Q: What is the target?

A: It is a helix-hairpin-helix domain-containing protein from Usitatibacter palustris, possibly just one domain of it. The binder is a nanobody.

Q: Here are the sequences.

Target: MDETPKELFMRTLKVEPSIAGELEAAGFTCLDEVAYVPQDELLEVANVPEAQLLELRRMARIYLLSAESGDSSGMPDV

Starting nanobody: QVQLVESGGGLVQAEGSLRLSCLVSGDISSKSLLGWYRQAPGKQREFVARIASNGYTRYADSVRGRFTISKDNSKKTLYLQMGSLQPEDTAVYYCRLYSPDDYWGQGTQVTVSS

The predicted pose of the binder on its target:
């Protein structure tokens, strides 16, 4: 069984269930949407402060860049 | 680095169909968010559709039910199947790779005649 969007956000963005739930309820399904949709769309997420949404975007971008540069190896963290 | 090249535009009669392609060259992540925008003369570029890395799609209300976005990761190609075309769909269509650097293609003209 694959991870739900809420479960994904909790794991990768280190957020509590309520915040992850608000992202899922707003229609976000994956990190690339959190990272890269236009900012006005990101900031429409209800019940999450703007500053926190922007921090979540930053974290999502960092996670995706780490995964991209990590190739198949997941290198530096042996 | 990354380049996006649209193709498949042209002149089509109202109620007709077209399929647009966007070839993505360069090294992109399987976690890429890809989409289509369009710009009619004298108007702002507007969102048409996007597809997330997990295959989920989103459409502008004006095209829902008529357009289908898809991708083929092995061919590095993004598609837009456009059906039930109307004159108001006339625009230059751009593909977009959503990223911090934000890549756009040069666009392909779609003209829908009545």
């Amino acid at each position: 069984m694959d991870e739900t969007p809420k479960e994904l956000f909790m794991r990768t963005l280190k957020v509590e269930p309520s915040i992850a739930g608000e992202l899922e309820a707003a229609g976000f399904t994956c990190l690339d949407e959190v990272a890269y949709v236009p900012q006005d769309e990101l900031l429409e997420v209800a019940n999450v402060p703007e500053a926190q949404l922007l921090e979540l975007r930053r974290m999502a971008r960092i996670y995706l860049l780490s995964a991209e540069s990590g190739d198949s190896s997941g290198m530096p963290d042996v | 680095q990354v380049q996006l090249v649209e193709s498949g535009g042209g002149l089509v009669q109202a109620e007709g169909s077209l399929r647009l392609s966007c070839l993505v060259s360069g090294d992109i992540s399987s976690k890429s968010l890809l989409g289509w925008y369009r710009q009619a003369p004298g108007k702002q570029r507007e969102f048409v559709a996007r597809i997330a890395s997990n295959g989920y799609t989103r459409y502008a209300d004006s095209v829902r039910g008529r357009f289908t976005i898809s991708k083929d990761n092995s061919k590095k190609t993004l598609y837009l199947q456009m059906g039930s075309l109307q004159p108001e769909d006339t625009a230059v269509y751009y593909c977009r790779l959503y990223s911090p650097d934000d890549y756009w293609g040069q666009g392909t003209q779609v003209t829908v005649s009545s």

Where do they meet?

A: The target offers acidic Asp32, Glu33, Glu41 and Glu68, a nonpolar patch at Tyr36, Val37 and Pro38, a loop through Thr29 and Cys30, and helical Leu64 and Leu65. All three binding loops (CDRs) of the nanobody take part. Numbering runs sequentially along each chain, without an antibody scheme. Every structure and binding effect here is a computed estimate, untested by experiment. Each step is compared with the parent, the best design so far.

Q: What happens with S29E, L33R and Y98L?

A: Predicted affinity falls, and no reliable pose emerges. In the parent, CDR1's Ser29 touches target Glu68, and its Leu33 lies against target Glu33, Tyr36 and Val37. The new glutamate may repel Glu68, and arginine may suit the nonpolar patch poorly.

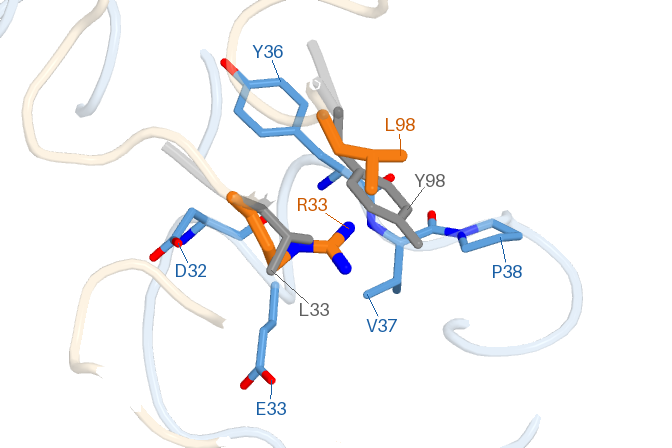
L33R and Y98L overlaid on the parent's pose near target Glu33, Tyr36 and Val37, with old side chains gray, new ones orange and target residues blue. Only one of the repeated predictions is pictured each time, with dashes for its possible hydrogen bonds; the description keeps to bonds found in a majority of the models.

Q: And L33Y, R58N and Y98F?

A: These are predicted to weaken binding, leaving the placement uncertain. Asparagine cannot keep the salt bridge from CDR2's Arg58 to target Glu41, and tyrosine may crowd the space binder Leu33 fills.

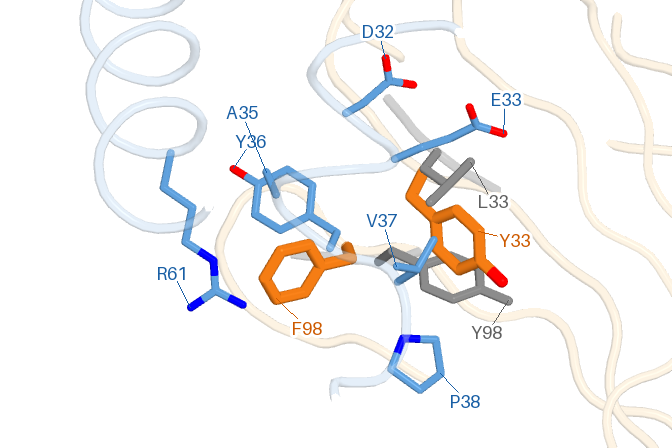
L33Y and Y98F overlaid on the parent's pose near target Glu33, Tyr36 and Pro38.

Q: What about S29N, L33I and Y98W?

A: Computed binding goes down, without a dependable pose. Binder Leu33 and CDR3's Tyr98 both rest on target Tyr36, so reshaping them together may disturb that packing.

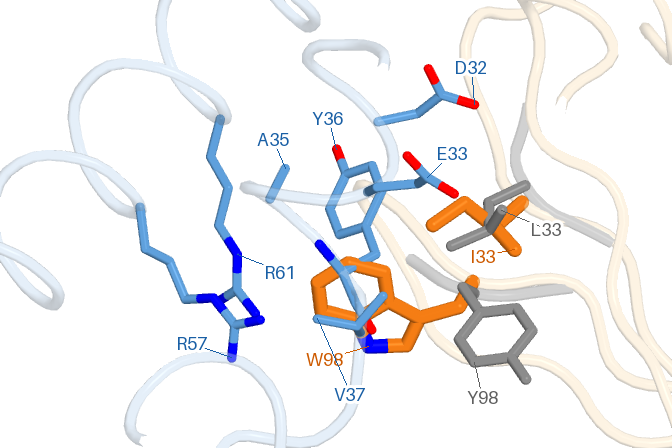
Y98W and L33I overlaid on the parent's pose near target Glu33, Tyr36 and Val37.

Q: How do R58Q, Y98R and P100R fare?

A: The set is predicted to be damaging, and the docking is unresolved. It removes the binder's Arg58 salt bridge and replaces both CDR3 rings lying on target Tyr36 with flexible, charged chains. Any of these could contribute.

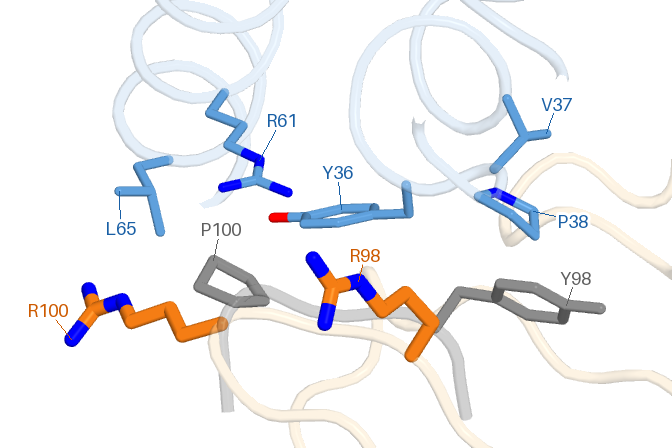
Y98R and P100R near target Tyr36, Pro38 and Arg61.

Q: What do S30T and L33I do in CDR1?

A: Predicted affinity decreases, with no trustworthy pose. Binder Ser30 has no steady target contact, and isoleucine keeps leucine's nonpolar character, so the contacts don't explain this.

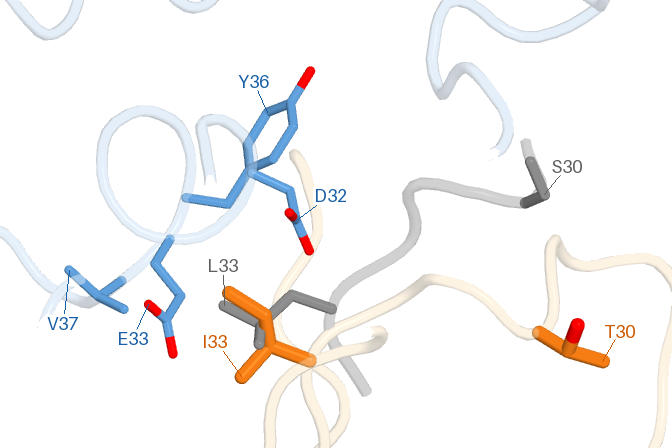
L33I and S30T near target Asp32, Glu33, Tyr36 and Val37.

Q: And L33P, R96K and Y98W?

A: They are predicted to weaken binding, and the complex is poorly defined. CDR3's Arg96 only grazes target Pro38. Proline at binder position 33 could cost more, shortening a packing side chain and constraining the backbone.

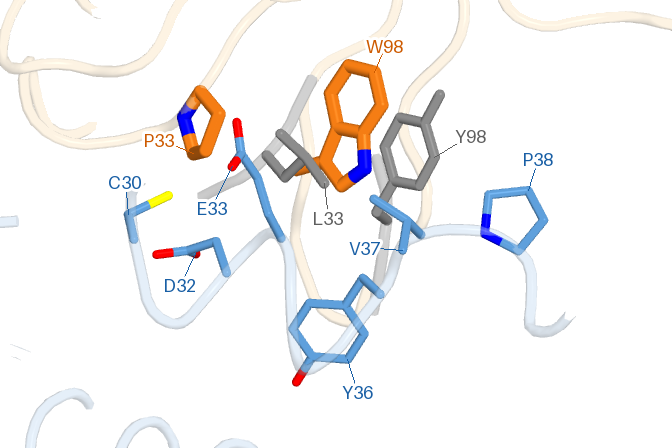
L33P and Y98W near target Glu33, Tyr36 and Val37.

Q: What follows from S32N and Y56F?

A: The pair is predicted to be tolerated, with no clear change, so the parent stays. Binder position 32 still just brushes target Asp32. In CDR2, Phe56 lies on target Thr29 as tyrosine does, suggesting the hydroxyl is dispensable. Elsewhere, binder Ser30 gains hydrogen bonds to target Glu68, while binder Asn54 loses one to Thr29's backbone.

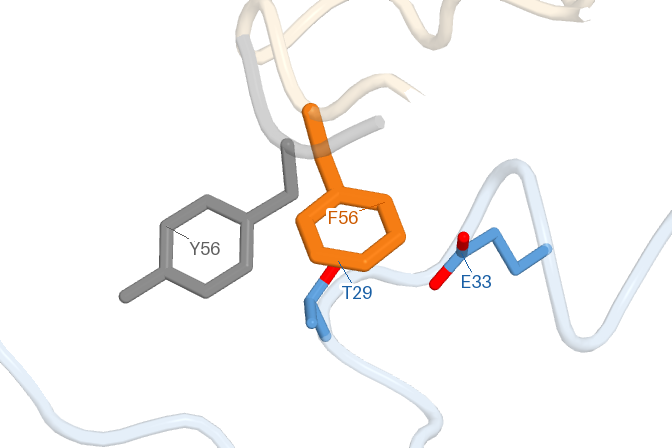
Y56F beside target Thr29 and Glu33.

Q: How about S29K and R50F?

A: Computed binding goes down, and no convincing arrangement appears. Lysine could complement target Glu68, but phenylalanine removes the salt bridge from CDR2's Arg50 to target Glu41, putting a nonpolar ring among acids.

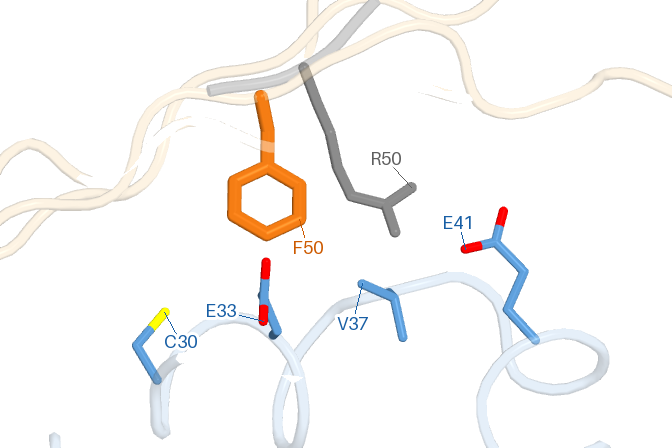
R50F near target Glu33, Val37 and Glu41.

Q: And D27E, R50L and P100E?

A: Predicted affinity falls, again without a settled pose. Binder Asp27 hardly reaches target Glu68, but the Arg50 salt bridge and Pro100's packing on target Tyr36 are at stake. The binder also becomes more negative, which probably suits this acidic site poorly.

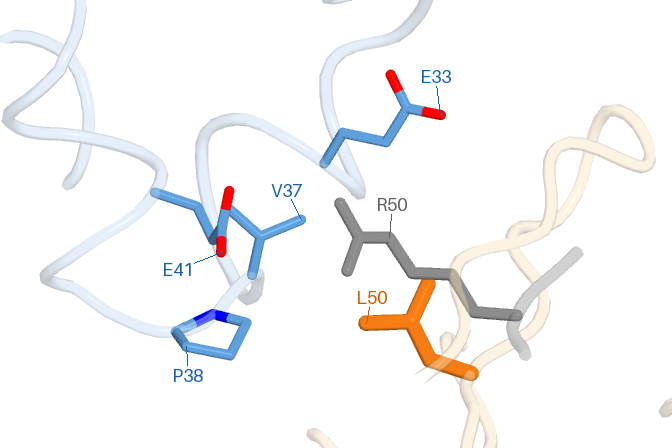
R50L near target Glu33, Val37 and Glu41.

Q: What is the effect of R58H and S99G?

A: Predicted affinity is about level, and the parent is kept. Binder His58 touches target Gly27 instead of pairing with Glu41, while CDR3's position 99 still skims target Tyr36. The pose shifts and some CDR1 packing goes. However, binder Tyr37 now hydrogen-bonds to target Glu41 and binder Arg50 pairs with target Glu33, perhaps compensating.

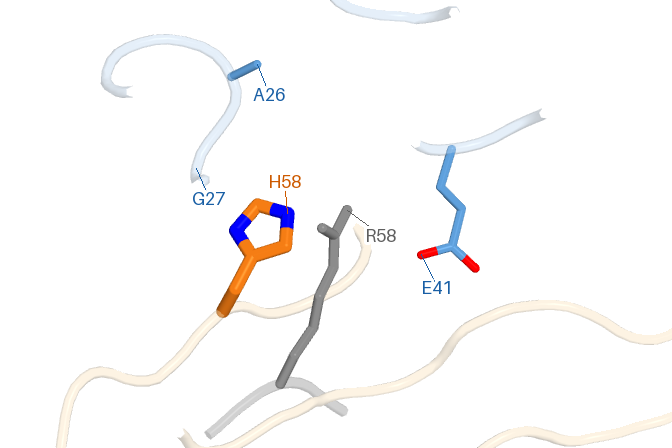
R58H near target Ala26, Gly27 and Glu41.

Q: What about L33I, Y56N and S99G?

A: Predicted affinity rises sharply, making this the new parent. Binder Ile33 lies against target Asp32, Glu33 and Tyr36, trading away Val37. Where tyrosine only rests on target Thr29, binder Asn56 hydrogen-bonds to both Thr29 and Glu33. Binder Gly99 remains peripheral. The binder also gains a salt bridge from Arg50 to target Glu33 and a backbone hydrogen bond from Ser30 to target Glu68.

Asparagine's small amide plausibly suits this polar spot. Still, L33I and S99G appear earlier without a gain, and Y56N is not isolated, so the credit belongs to the combination.

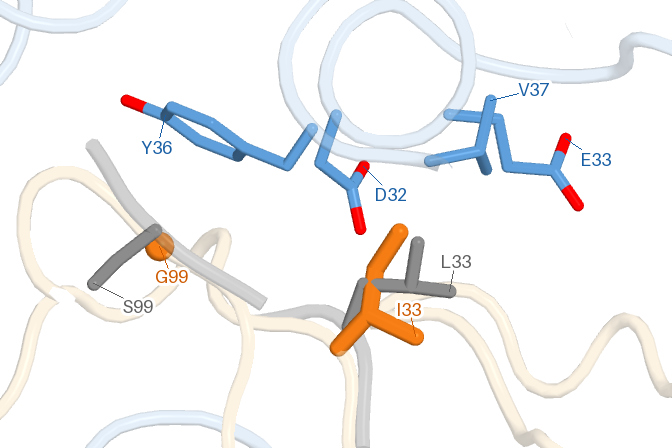
L33I and S99G near target Asp32, Glu33, Tyr36 and Val37.

Q: What do K31I and G99R do?

A: They are predicted to weaken binding greatly. CDR1's Lys31 lies against target Asp32 and Leu64, whereas isoleucine scarcely reaches Asp32. Binder Arg99 gains packing and a hydrogen bond with target Tyr36, but binder Ser29 and Ser30 lose their hydrogen bonds to target Glu68. The CDR1 losses seem to outweigh the gain.

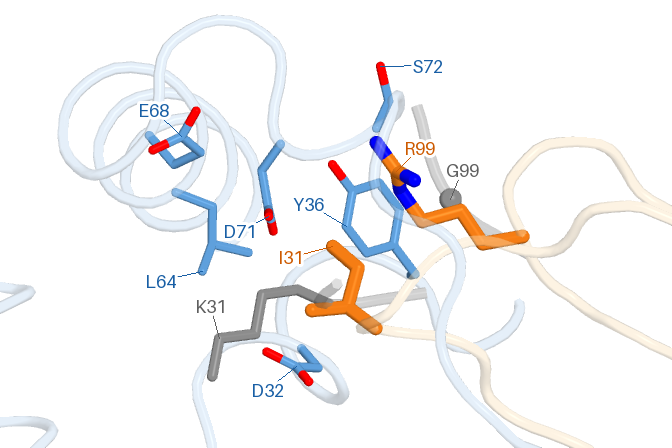
K31I and G99R near target Asp32, Tyr36, Leu64 and Glu68.

Q: And L34D, N54D and Y98E?

A: Computed binding goes down steeply, with no credible pose. Binder Asn54 hydrogen-bonds to target Thr29 and touches Cys30, while binder Tyr98 rests on target Pro38. Added acids may be repelled by this site. Binder Leu34 has no steady target contact and probably faces the nanobody's core, where charge is costly.

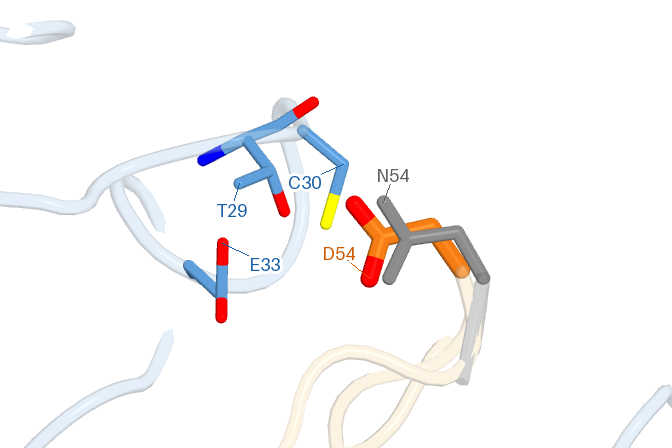
N54D overlaid on the parent's pose near target Thr29, Cys30 and Glu33.

Q: How do L34Y and Y98R fare?

A: Predicted affinity increases, and both carry forward. Binder position 34 still makes no steady contact. Binder Arg98 leaves target Pro38 to lie along Tyr36 and hydrogen-bond to its backbone, despite like charges nearby on target Arg57 and Arg61. The pose shifts, bringing binder Ile33 onto target Val37 and binder Arg50 against target Glu33. That closer fit may explain the gain. Y98R also occurs in a damaging set earlier, so context seems to matter.

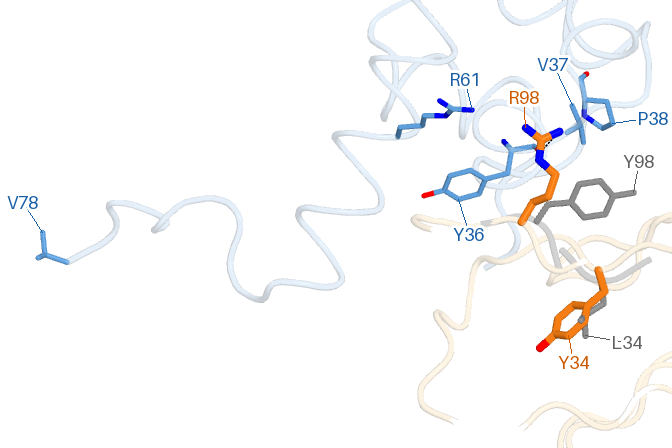
Y98R and L34Y near target Tyr36, Pro38 and Arg61.

Q: What about R98Y, G99S and P100I?

A: This CDR3 set is predicted to be damaging. Binder Tyr98 touches target Tyr36 and Pro38 but lacks the backbone hydrogen bond, and Ser99 stays marginal. Binder Ile100 keeps target Tyr36 but loses proline's contact with Leu65. Binder Lys31, Ile33 and Arg50 each lose a packing contact too, suggesting a looser fit.

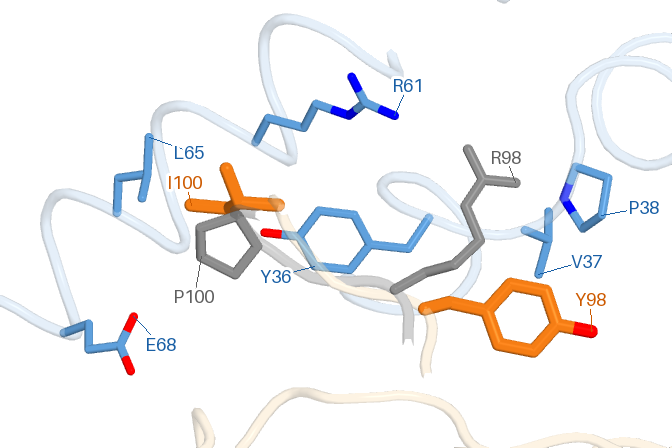
R98Y and P100I near target Tyr36, Pro38 and Leu65.

Q: And S29N, S53N and N54M?

A: Predicted affinity drops heavily, and the placement becomes unreliable. All three replaced binder residues make hydrogen bonds: Ser29 to target Glu68, Ser53 to target Asp32, and Asn54 to target Thr29. Asparagine may be too long to stand in for serine, and methionine lacks the amide.

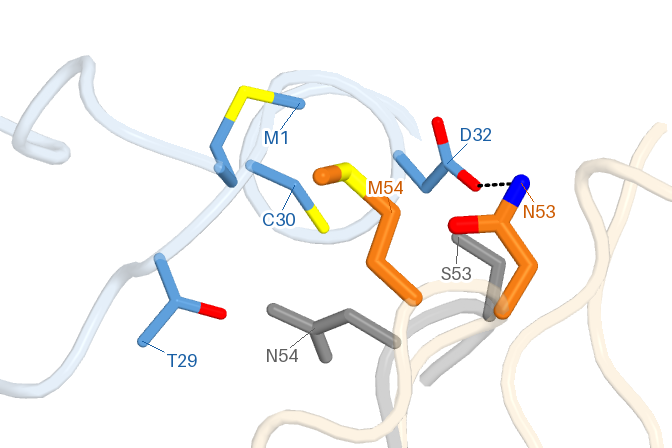
N54M and S53N near target Thr29, Cys30 and Asp32.

Q: What happens with S29G, S32D and N54D?

A: They are predicted to be severely damaging, with no firm pose. Glycine drops the binder hydroxyl that bonds to target Glu68. The new aspartates sit near target Asp32 and Glu33 in the parent's pose, so repulsion is plausible.

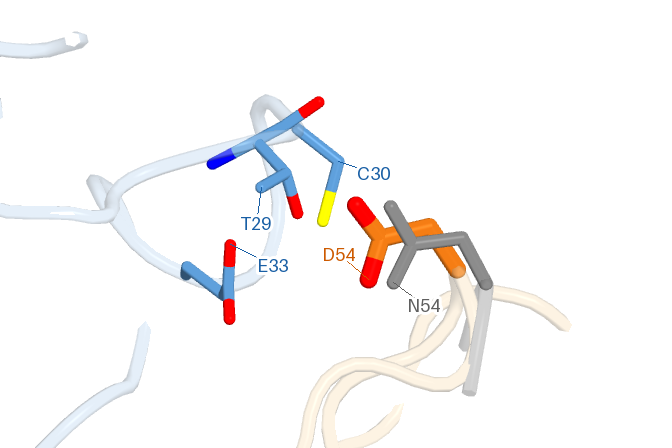
N54D overlaid on the parent's pose beside target Thr29, Cys30 and Glu33.

Q: How about S32G, S53T and N54R?

A: Computed binding goes far down. Binder Gly32 stays marginal, and Thr53 keeps the side-chain hydrogen bond to target Asp32 but loses the backbone one. Binder Arg54 bonds to the backbones of target Glu3 and Thr29, yet the pose shifts and the binder's Arg50 loses its salt bridge to target Glu33. Larger residues here may push CDR2 out of register.

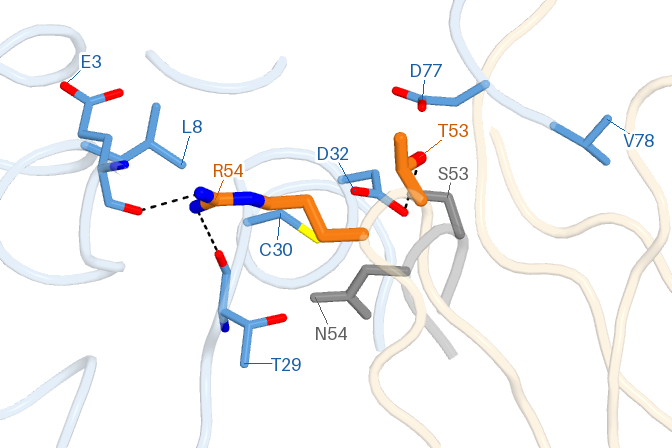
N54R and S53T near target Glu3, Thr29, Cys30 and Asp32.

Q: What do S29R, Y34L and R98M do?

A: They are predicted to strengthen binding and are kept. Binder Arg29 replaces serine's hydrogen bond to target Glu68 with packing and a salt bridge. Position 34 returns to leucine, still without steady contact. Binder Met98 gives up the backbone hydrogen bond but covers target Tyr36 and Pro38, with no positive charge beside target Arg57 and Arg61. Better charge matching at both spots is a plausible cause, though neither substitution is isolated.

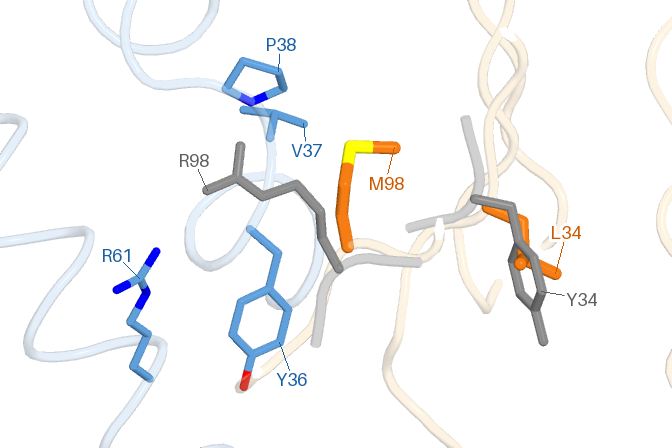
R98M and Y34L near target Tyr36, Pro38 and Arg61.

Q: Which design is best overall?

A: That last one, differing from the start by S29R, L33I, Y56N, Y98M and S99G. Its predicted affinity is far higher, and its interface is modeled with confidence.

Final nanobody: QVQLVESGGGLVQAEGSLRLSCLVSGDIRSKSILGWYRQAPGKQREFVARIASNGNTRYADSVRGRFTISKDNSKKTLYLQMGSLQPEDTAVYYCRLMGPDDYWGQGTQVTVSS

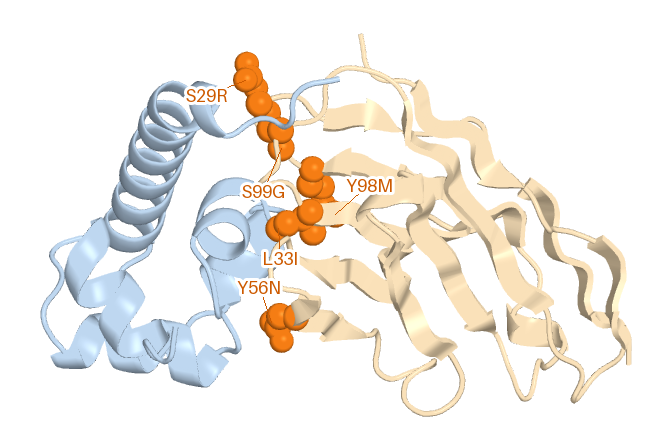
The final complex, with the target pale blue, the binder pale orange and side chains that differ from the start as orange spheres.

Q: What does this target want from a binder?

A: The predictions favor positive side chains facing its acids: binder Arg29 at target Glu68, Lys31 at Asp32, Arg50 between Glu33 and Glu41, and Arg58 at Glu41, although histidine can be tolerated at 58. They favor small polar residues in CDR2, with binder Ser53 bonding to target Asp32, Asn54 to Thr29, and Asn56 to Thr29 and Glu33. Binder Ile33, Met98 and Pro100 supply nonpolar cover for the target's Tyr36, Val37 and Pro38, alongside a small Gly99.

They disfavor added acids, nonpolar replacements for binder Lys31 or Arg50, and larger residues at binder positions 53 and 54. Because every substitution comes with others, these preferences are inferences from combinations.